# Designing a minibinder against KdsC

A phenylalanine marks this site on KdsC, the 3-deoxy-D-manno-octulosonate 8-phosphate phosphatase from Selenomonadales. It sits on a β-strand beside an arginine-rich helix. Nothing here is measured: all structures and outcomes are computational predictions.

Target sequence: MESWEKARQIKLLIFDVDGVLTNNQLIFSQDGEILKVFHSQDGLGINAAHKAGLRTAIITGRDSRMVRRRGEELRITDIYMGAMDKVTAYEELLQKHSLIPDETAYVGDDLNDLAVMARVGLACAVGNAVEEVKAAAHYVAIKQGGRGGVREIIEFILKNQGKWDQVVQEYRGTGPVLTRQ

Starting binder, 94 residues: EDLSRREETILVESNEPGGDEVEIQIEENDDDDDLQIIITFRVNGKDVRVVVDLDEDDSVVLYLELDDEDFEIEIYYEDGDLHVRVDFVDDDDD

The two are predicted to dock like this:
Amino acid sequence: MESWEKARQIKLLIFDVDGVLTNNQLIFSQDGEILKVFHSQDGLGINAAHKAGLRTAIITGRDSRMVRRRGEELRITDIYMGAMDKVTAYEELLQKHSLIPDETAYVGDDLNDLAVMARVGLACAVGNAVEEVKAAAHYVAIKQGGRGGVREIIEFILKNQGKWDQVVQEYRGTGPVLTRQ
Amino acid sequence: EDLSRREETILVESNEPGGDEVEIQIEENDDDDDLQIIITFRVNGKDVRVVVDLDEDDSVVLYLELDDEDFEIEIYYEDGDLHVRVDFVDDDDD
Repeated sequence: MESWEKARQIKLLIFDVDGVLTNNQLIFSQDGEILKVFHSQDGLGINAAHKAGLRTAIITGRDSRMVRRRGEELRITDIYMGAMDKVTAYEELLQKHSLIPDETAYVGDDLNDLAVMARVGLACAVGNAVEEVKAAAHYVAIKQGGRGGVREIIEFILKNQGKWDQVVQEYRGTGPVLTRQ
Repeated sequence: EDLSRREETILVESNEPGGDEVEIQIEENDDDDDLQIIITFRVNGKDVRVVVDLDEDDSVVLYLELDDEDFEIEIYYEDGDLHVRVDFVDDDDD
């Protein structure tokens, strides 16, 4: 099955955070991580996904107030932080949403994403992903994590579902009045 | 390294009485088609320096956590002008 065919079945898109929603930088002080940088086009892409009925979720190994705040701002309701292993979190998402693996997509960048990527219907890699992750992906984005890679993947899914033009028209008509991105 | 460098300093004050000052220094480096934004945050004598790559039509949202204060910072270009917006983040606001 081709990647564009797999994209048509997707109902839930799942992201890692570091290196996927953010770039490869981790910035720490003595008190822990102090800064994350997100890309606004990814945020608008997630809003567009929700308007089109595509659900989103986060699975990250780190516990971060920054991730919680960003996820709440974007209205991502399923945020798994501090995950002991990502497969367990993924299986909980399947059960919670009554989904089969072929209805899910996952975006990764590094080796700890491989186990979930092997289980989803559409495995995606951002442009800065390591070679092993790109080789395991059904779709490899040109854009990098934290630089629109997630936005590119959302567009790929929604275009292949025939929903992107409808979302664009909603923005052209009134422009969604969003107080946050 | 010194070519095409521009430096802007933005002083942001807390909107709480007696709050800390946040100084944000932004340097642009545009020797090529790519623009680098160098952001230095100084809060209570602590410096954080971040390099952000930003295309002309891109924007970024930064979440910064220093000394139990949270900041949301938007950096974007609009009509060729660099814009910076800084908000102190409050859990109860929409």

Binder strand 5 pairs with the target backbone at Ile34, Lys36 and Phe38, the phenylalanine in question. Each design mutates the template, meaning the best binder so far, and is compared with it.

## The paired strand and its flanks

The first design carries D53N, L64Y and D70N. Binder Asp53 grazes target Arg147, Leu64 rests on target Leu35, and Asp70 forms salt bridges with target Arg65 and Arg69. This variant is predicted to be a weaker binder than the template. It has no reliable pose, so any explanation is tentative, but lost charge pairing or crowding by tyrosine could contribute.

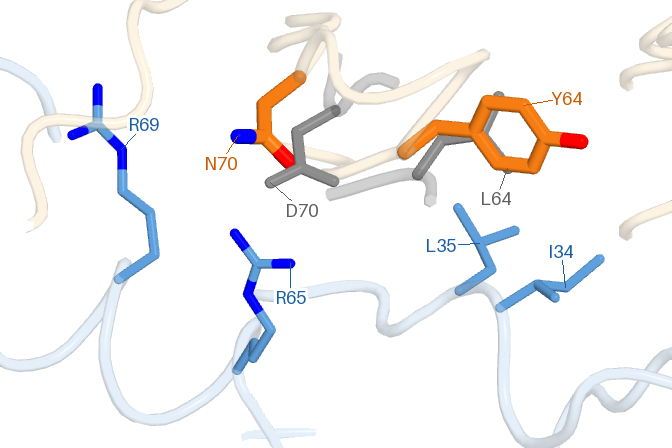
L64Y and D70N near target Ile34, Leu35, Arg65 and Arg69, with old side chains gray, new ones orange and target residues blue. Throughout, dashed lines are the polar contacts of just the one model drawn; a bond that most other predictions lack is treated as absent in the text.

D58A, L64W and E65D alter the binder's contacts with target His39, Leu35 and Arg65, respectively. Swap them in and the binder ends up weaker in the prediction. Its placement is uncertain; tryptophan may be too bulky for a leucine's space.

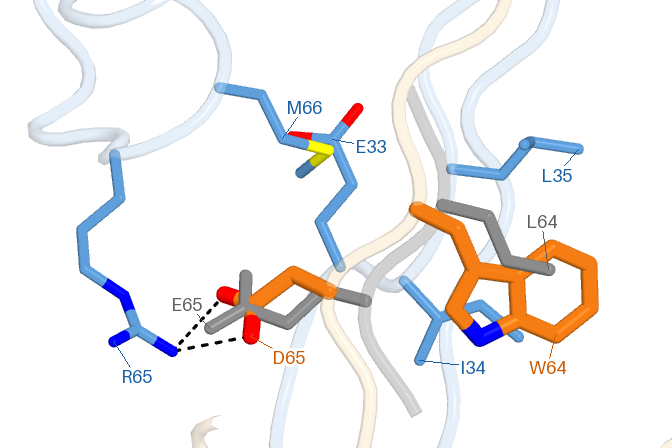
E65D and L64W beside target Ile34, Leu35 and Arg65.

Next come D53A, L62F, E72Y and D94N. Binder Leu62 lies against target Leu35 and Val37, and Glu72 sits near the like-charged target Glu73. Asp53 contributes little contact and Asp94 nothing lasting. The mutations leave a weaker predicted binder. No dependable complex emerges, though the rigid ring at 62 may fit poorly.

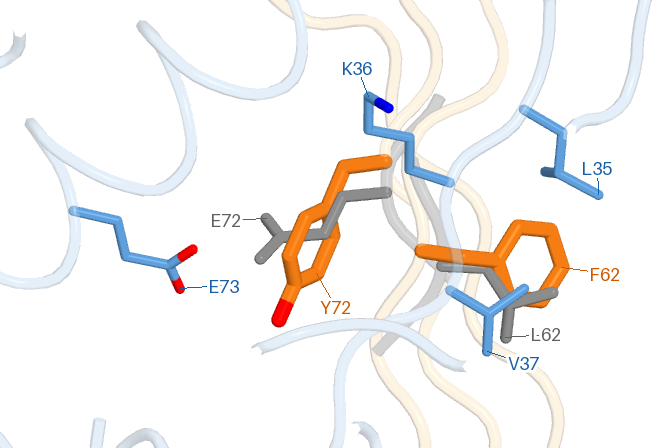
L62F and E72Y with target Leu35, Val37 and Glu73.

D58L and S59G change the loop before strand 5, where binder Asp58 touches target His39 and Ser59 hydrogen-bonds to target Ser40. This variant is modelled as weaker than the template. It does not dock convincingly, perhaps because both polar side chains are gone from a polar patch.

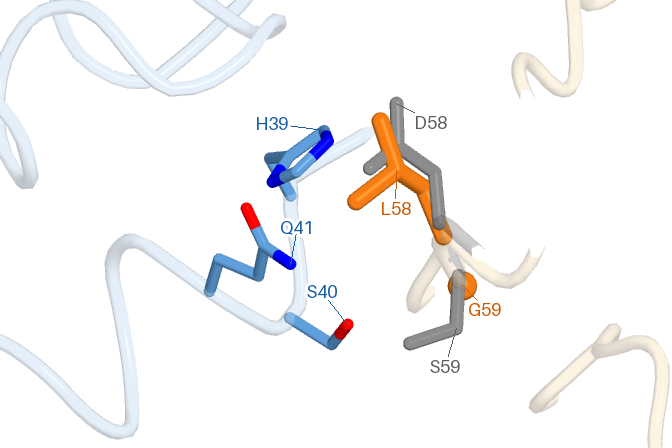
S59G and D58L beside target His39, Ser40 and Gln41.

D55H, E65Q, D70P and E72D change acids that face target Arg147, Arg65, the Arg65/Arg69 pair and Glu73, respectively. With these swaps, predicted binding falls. The pose is unresolved. Giving up salt bridges is a plausible cost, and proline may distort strand 6.

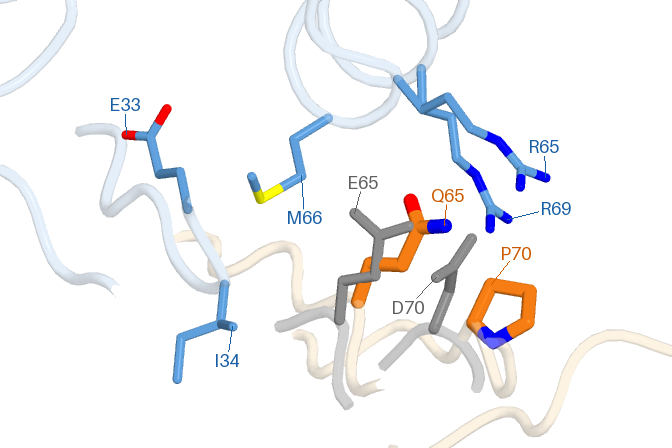
E65Q and D70P near target Arg65 and Arg69.

E65D and L66R shorten the binder acid that pairs with target Arg65 and replace a leucine with no persistent contact. They leave the binder weaker by prediction. No trustworthy pose shows why, but a new positive charge may be unwelcome near the target's arginines.

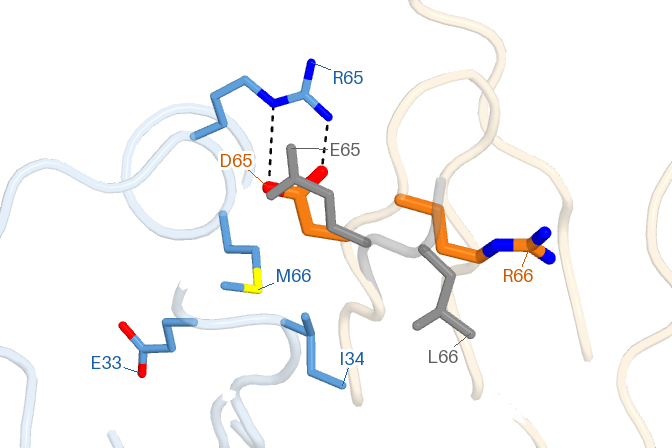
E65D and L66R near target Ile34, Arg65 and Met66.

D58S, L62W, D70Q and D93Q replace the binder residues touching target His39, Leu35/Val37 and Arg65/Arg69, plus a free tail residue. The variant is expected to bind more weakly than the template. It finds no settled position, possibly again through extra bulk on strand 5 or lost charge.

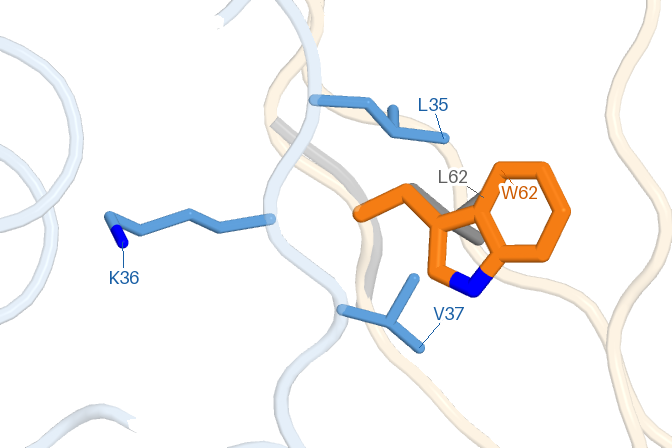
L62W against target Leu35, Lys36 and Val37.

## The helix face and the histidine loop

Another design combines L54M, Y63F, E72R and D94Q. Binder Tyr63 nestles among target Phe38, Met66, Arg69 and Arg70 and hydrogen-bonds to Glu73, the acid that binder Glu72 also approaches. Leu54 and Asp94 make no regular contact. Swap these in and the binder ends up stronger in the model, becoming the template.

Binder Phe63 keeps the packing without the hydroxyl, and Met54 brushes target His39. Binder Arg72 forms a salt bridge with target Glu73 and lies against target Arg180, despite the positive charges there and on Arg70. Turning repulsion into attraction at Glu73 is a likely benefit, though no mutation is tested alone.

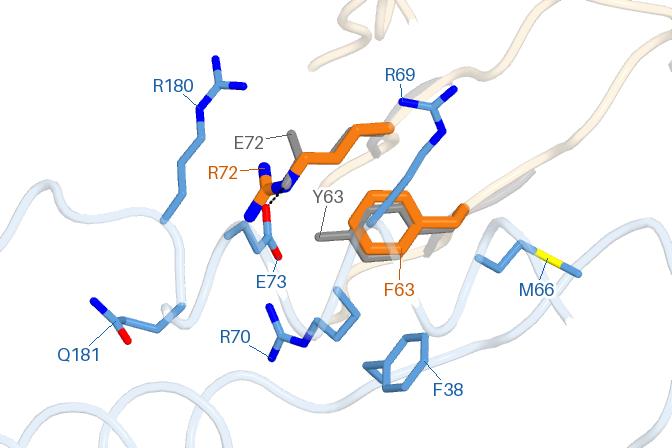
Y63F and E72R among target Phe38, Met66, Arg69, Arg70, Glu73 and Arg180.

D58E and Y76F follow. In this template, binder Asp58 touches target His39 and hydrogen-bonds to Gln41, while Tyr76 has no stable target contact. The pair leaves a stronger predicted binder and is carried forward. Binder Glu58 hydrogen-bonds to target His39 and forms a salt bridge with Arg147, probably thanks to its longer reach. Phe76 remains off the interface.

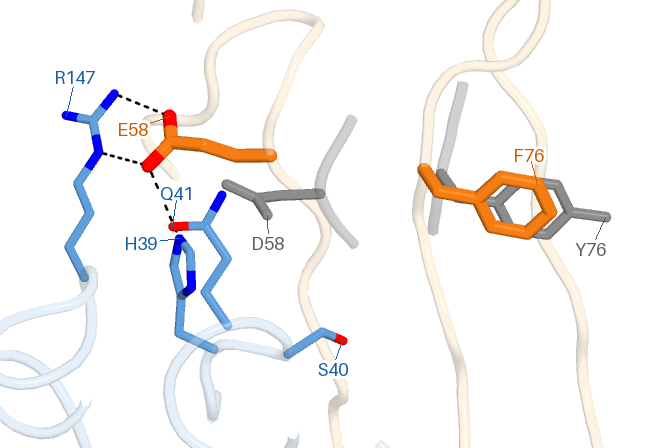
D58E and Y76F, with target His39, Gln41 and Arg147.

V51T, E65L and V89L come next. Binder Val51 skims target Gln25, Glu65 pairs with target Arg65 and touches Met66, and Val89 contacts target Arg69. This variant is computed to be stronger than the template and replaces it.

Binder Leu65 retains the packing and the backbone bond to target Ile34, so the salt bridge at this position appears dispensable. Thr51 gains a backbone hydrogen bond to target Gln25, Leu89 stays on target Arg69, and binder Asp87 pairs with target Arg180. The gain may be shared among these changes.

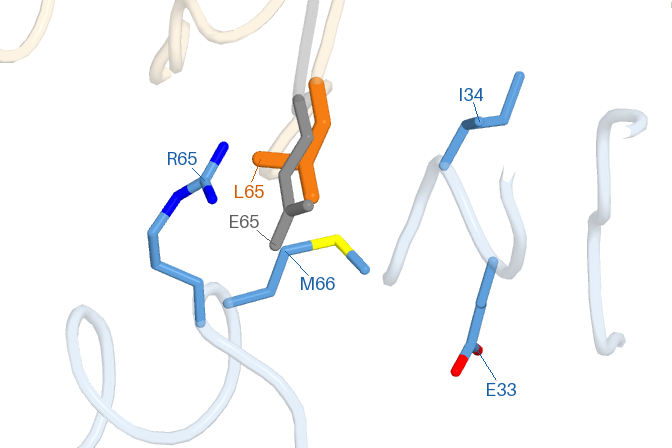
E65L beside target Ile34, Arg65 and Met66.

## Around the arginine pair

E58D, S59D, F63L and D70S alter the binder's loop contacts with target His39, Arg147 and Ser40, its ring beside target Phe38, and its acid at target Arg65 and Arg69. With these swaps the binder ends up weaker in the prediction. Asp58 still reaches target Arg147, and Asp59 keeps the backbone bond to target Ser40. Leu63, however, loses target Arg69, and Ser70 offers that arginine a hydrogen bond but no charge. Those losses are the likelier causes.

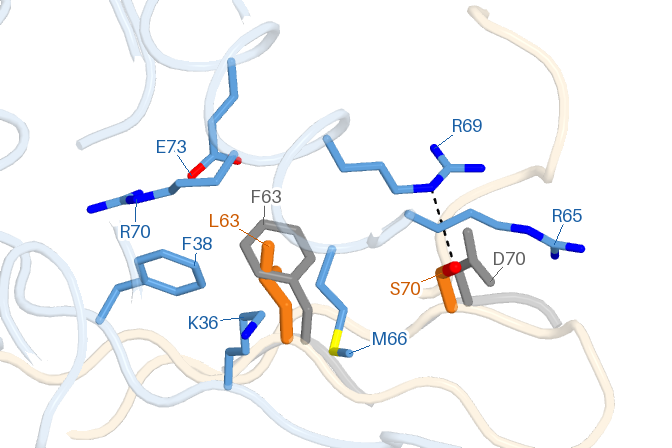
F63L and D70S near target Phe38, Arg65, Met66, Arg69 and Arg70.

F41V, D70E, D90S and D91S change the binder ring on target Leu35, the acid at the arginine pair, and aspartates that only graze target Arg69. They leave about an equally good predicted binder, and the template stays. Glu70 preserves the salt bridges, suggesting that charge matters more than length here. Val41 loses contact, while Ser90 gains a backbone hydrogen bond to target Arg69.

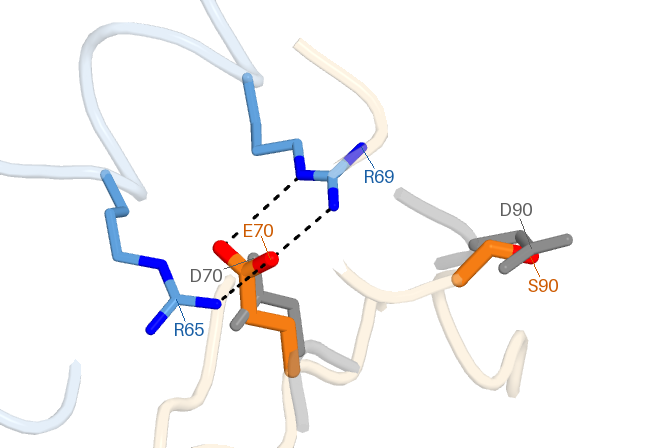
D70E and D90S beside target Arg65 and Arg69.

D53E, D70N and R72Q affect a marginal contact with target Arg147 and the binder's salt bridges to target Arg65, Arg69 and Glu73. The variant is predicted to be far weaker than the template. Asn70 hardly reaches target Arg65, and Gln72 keeps only a hydrogen bond to target Glu73. A new salt bridge from Glu53 to target Arg147 apparently cannot offset neutralizing both positions facing the helix.

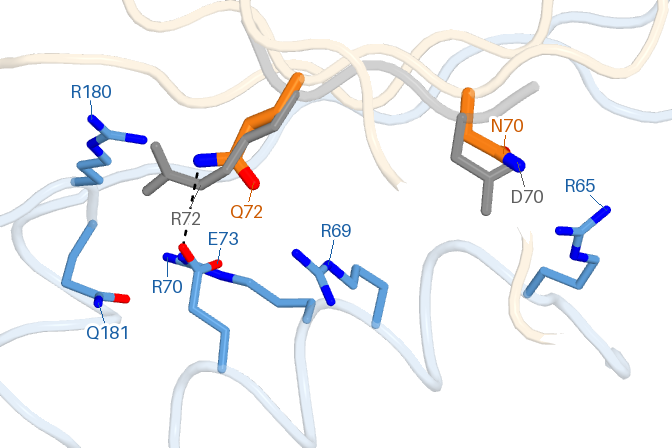
R72Q and D70N with target Arg65, Arg69 and Glu73.

## Across the sheet

F41Y, D55N and L64I replace binder residues that press on target Leu35 (Phe41 and Leu64) or pair with target Arg147 (Asp55). Swap them in and modelled binding weakens. Tyr41 adds a hydrogen bond to the backbone of target Ile34, but Asn55 loses the salt bridge and Ile64 makes only glancing contact. The missing charge or the β-branched shape could be responsible.

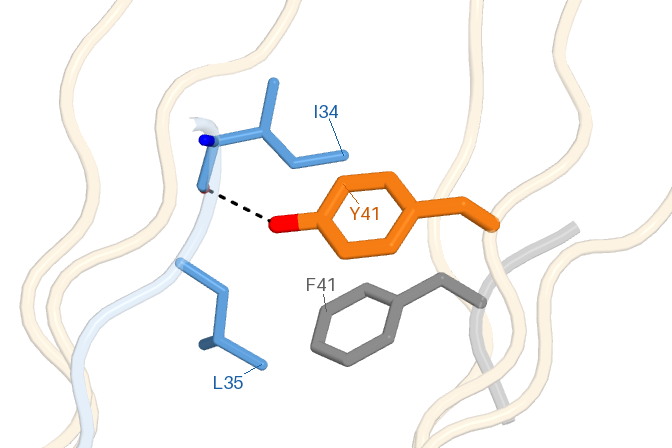
F41Y against target Ile34 and Leu35.

M54W, D55E, E58Y and R72F come together. Binder Met54 grazes target Arg147, Asp55 and Glu58 form salt bridges with it, and Arg72 pairs with target Glu73. The mutations leave a far weaker predicted binder. There is no credible pose, but replacing paired charges with large rings is a plausible cause.

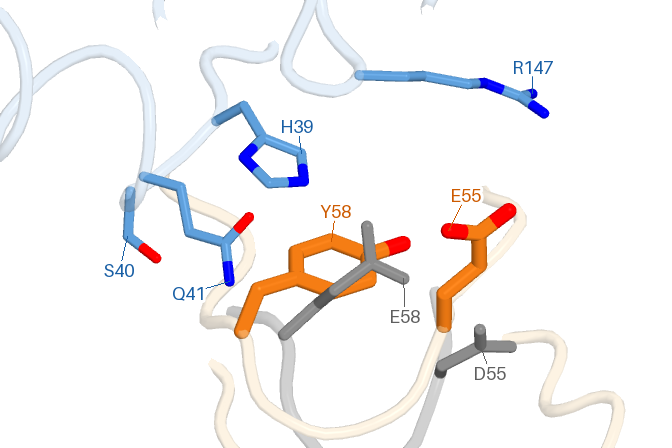
E58Y and D55E near target His39 and Arg147.

F63Y and L89Q add polar groups to the binder ring beside target Phe38 and the leucine on target Arg69. This variant is computed to be weaker than the template. Tyr63 regains its hydrogen bond to target Glu73, and Gln89 trades packing for a hydrogen bond to target Arg69. Binder Arg72 also slips off target Arg180. Nonpolar packing may be worth more here than added hydrogen bonds.

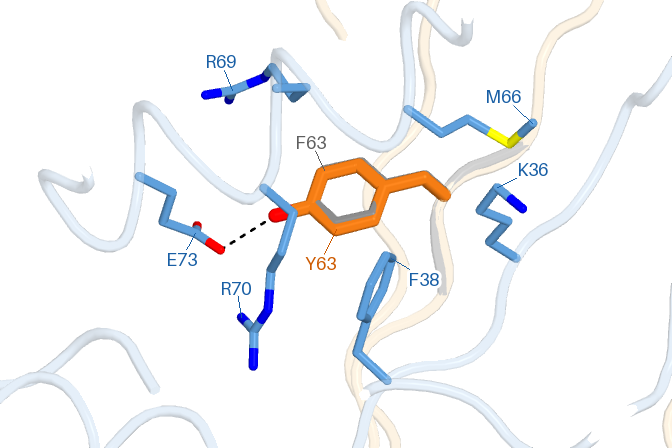
F63Y among target Phe38, Met66, Arg69, Arg70 and Glu73.

V22A, V50T, S59G and V60L span the sheet and loop. Binder Val22 makes no lasting contact, Val50 rests on target Ile27 and Leu35, Ser59 bonds to target Ser40, and Val60 only skims target Val37 through Ser40. With these swaps the binder ends up far stronger in the prediction and becomes the template.

Binder Thr50 hydrogen-bonds to target Gln25, Leu60 settles on target Val37, and Gly59 makes backbone bonds to target Ser40 and Gln41. Ala22 stays clear. Better filling and a more adaptable loop may both help. S59G also appeared in a weaker design alongside D58L, so any benefit probably depends on its neighbors.

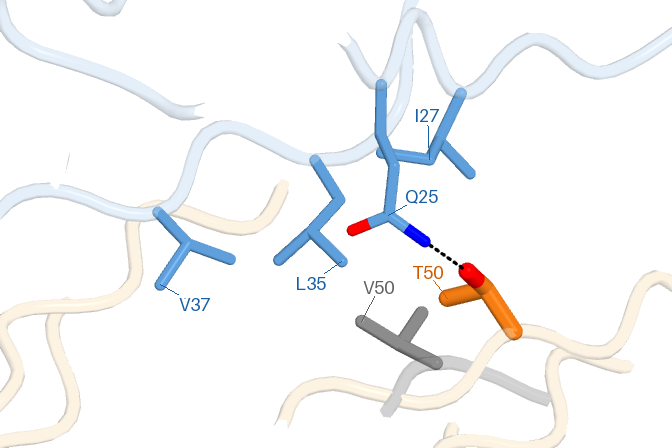
V50T near target Gln25, Ile27 and Leu35.

## What the site favors

That last design is the best overall, with a confidently modelled interface and far stronger predicted binding than the start.

Final binder: EDLSRREETILVESNEPGGDEAEIQIEENDDDDDLQIIITFRVNGKDVRTTVDMDEDEGLVLFLLLDDEDFRIEIFYEDGDLHVRVDFLDDDDQ

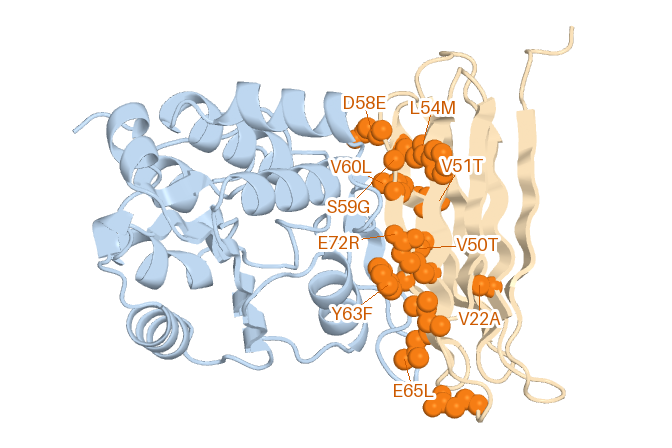
The final complex, with the target pale blue, the binder pale orange and side chains that differ from the start as orange spheres.

The predictions favor a binder strand paired with the target backbone from Ile34 to Ser40. Leucines at binder positions 60, 62 and 64 cover target Leu35 and Val37, while binder Phe63 fits between target Phe38 and the helix. Leucine also suits binder positions 65 and 89.

Around this core, the model prefers matched charges: an acid at binder 70 for target Arg65 and Arg69, arginine at 72 for target Glu73, and acids at 55 and 58 for target Arg147. Binder Thr50 and Gly59 supply hydrogen bonds at the edges.

The changes to avoid are aromatic bulk at binder 62 or 64, loss of those charges, and trading packing for polar groups at 63 and 89. Because every design carries several mutations, each preference remains an inference from combinations.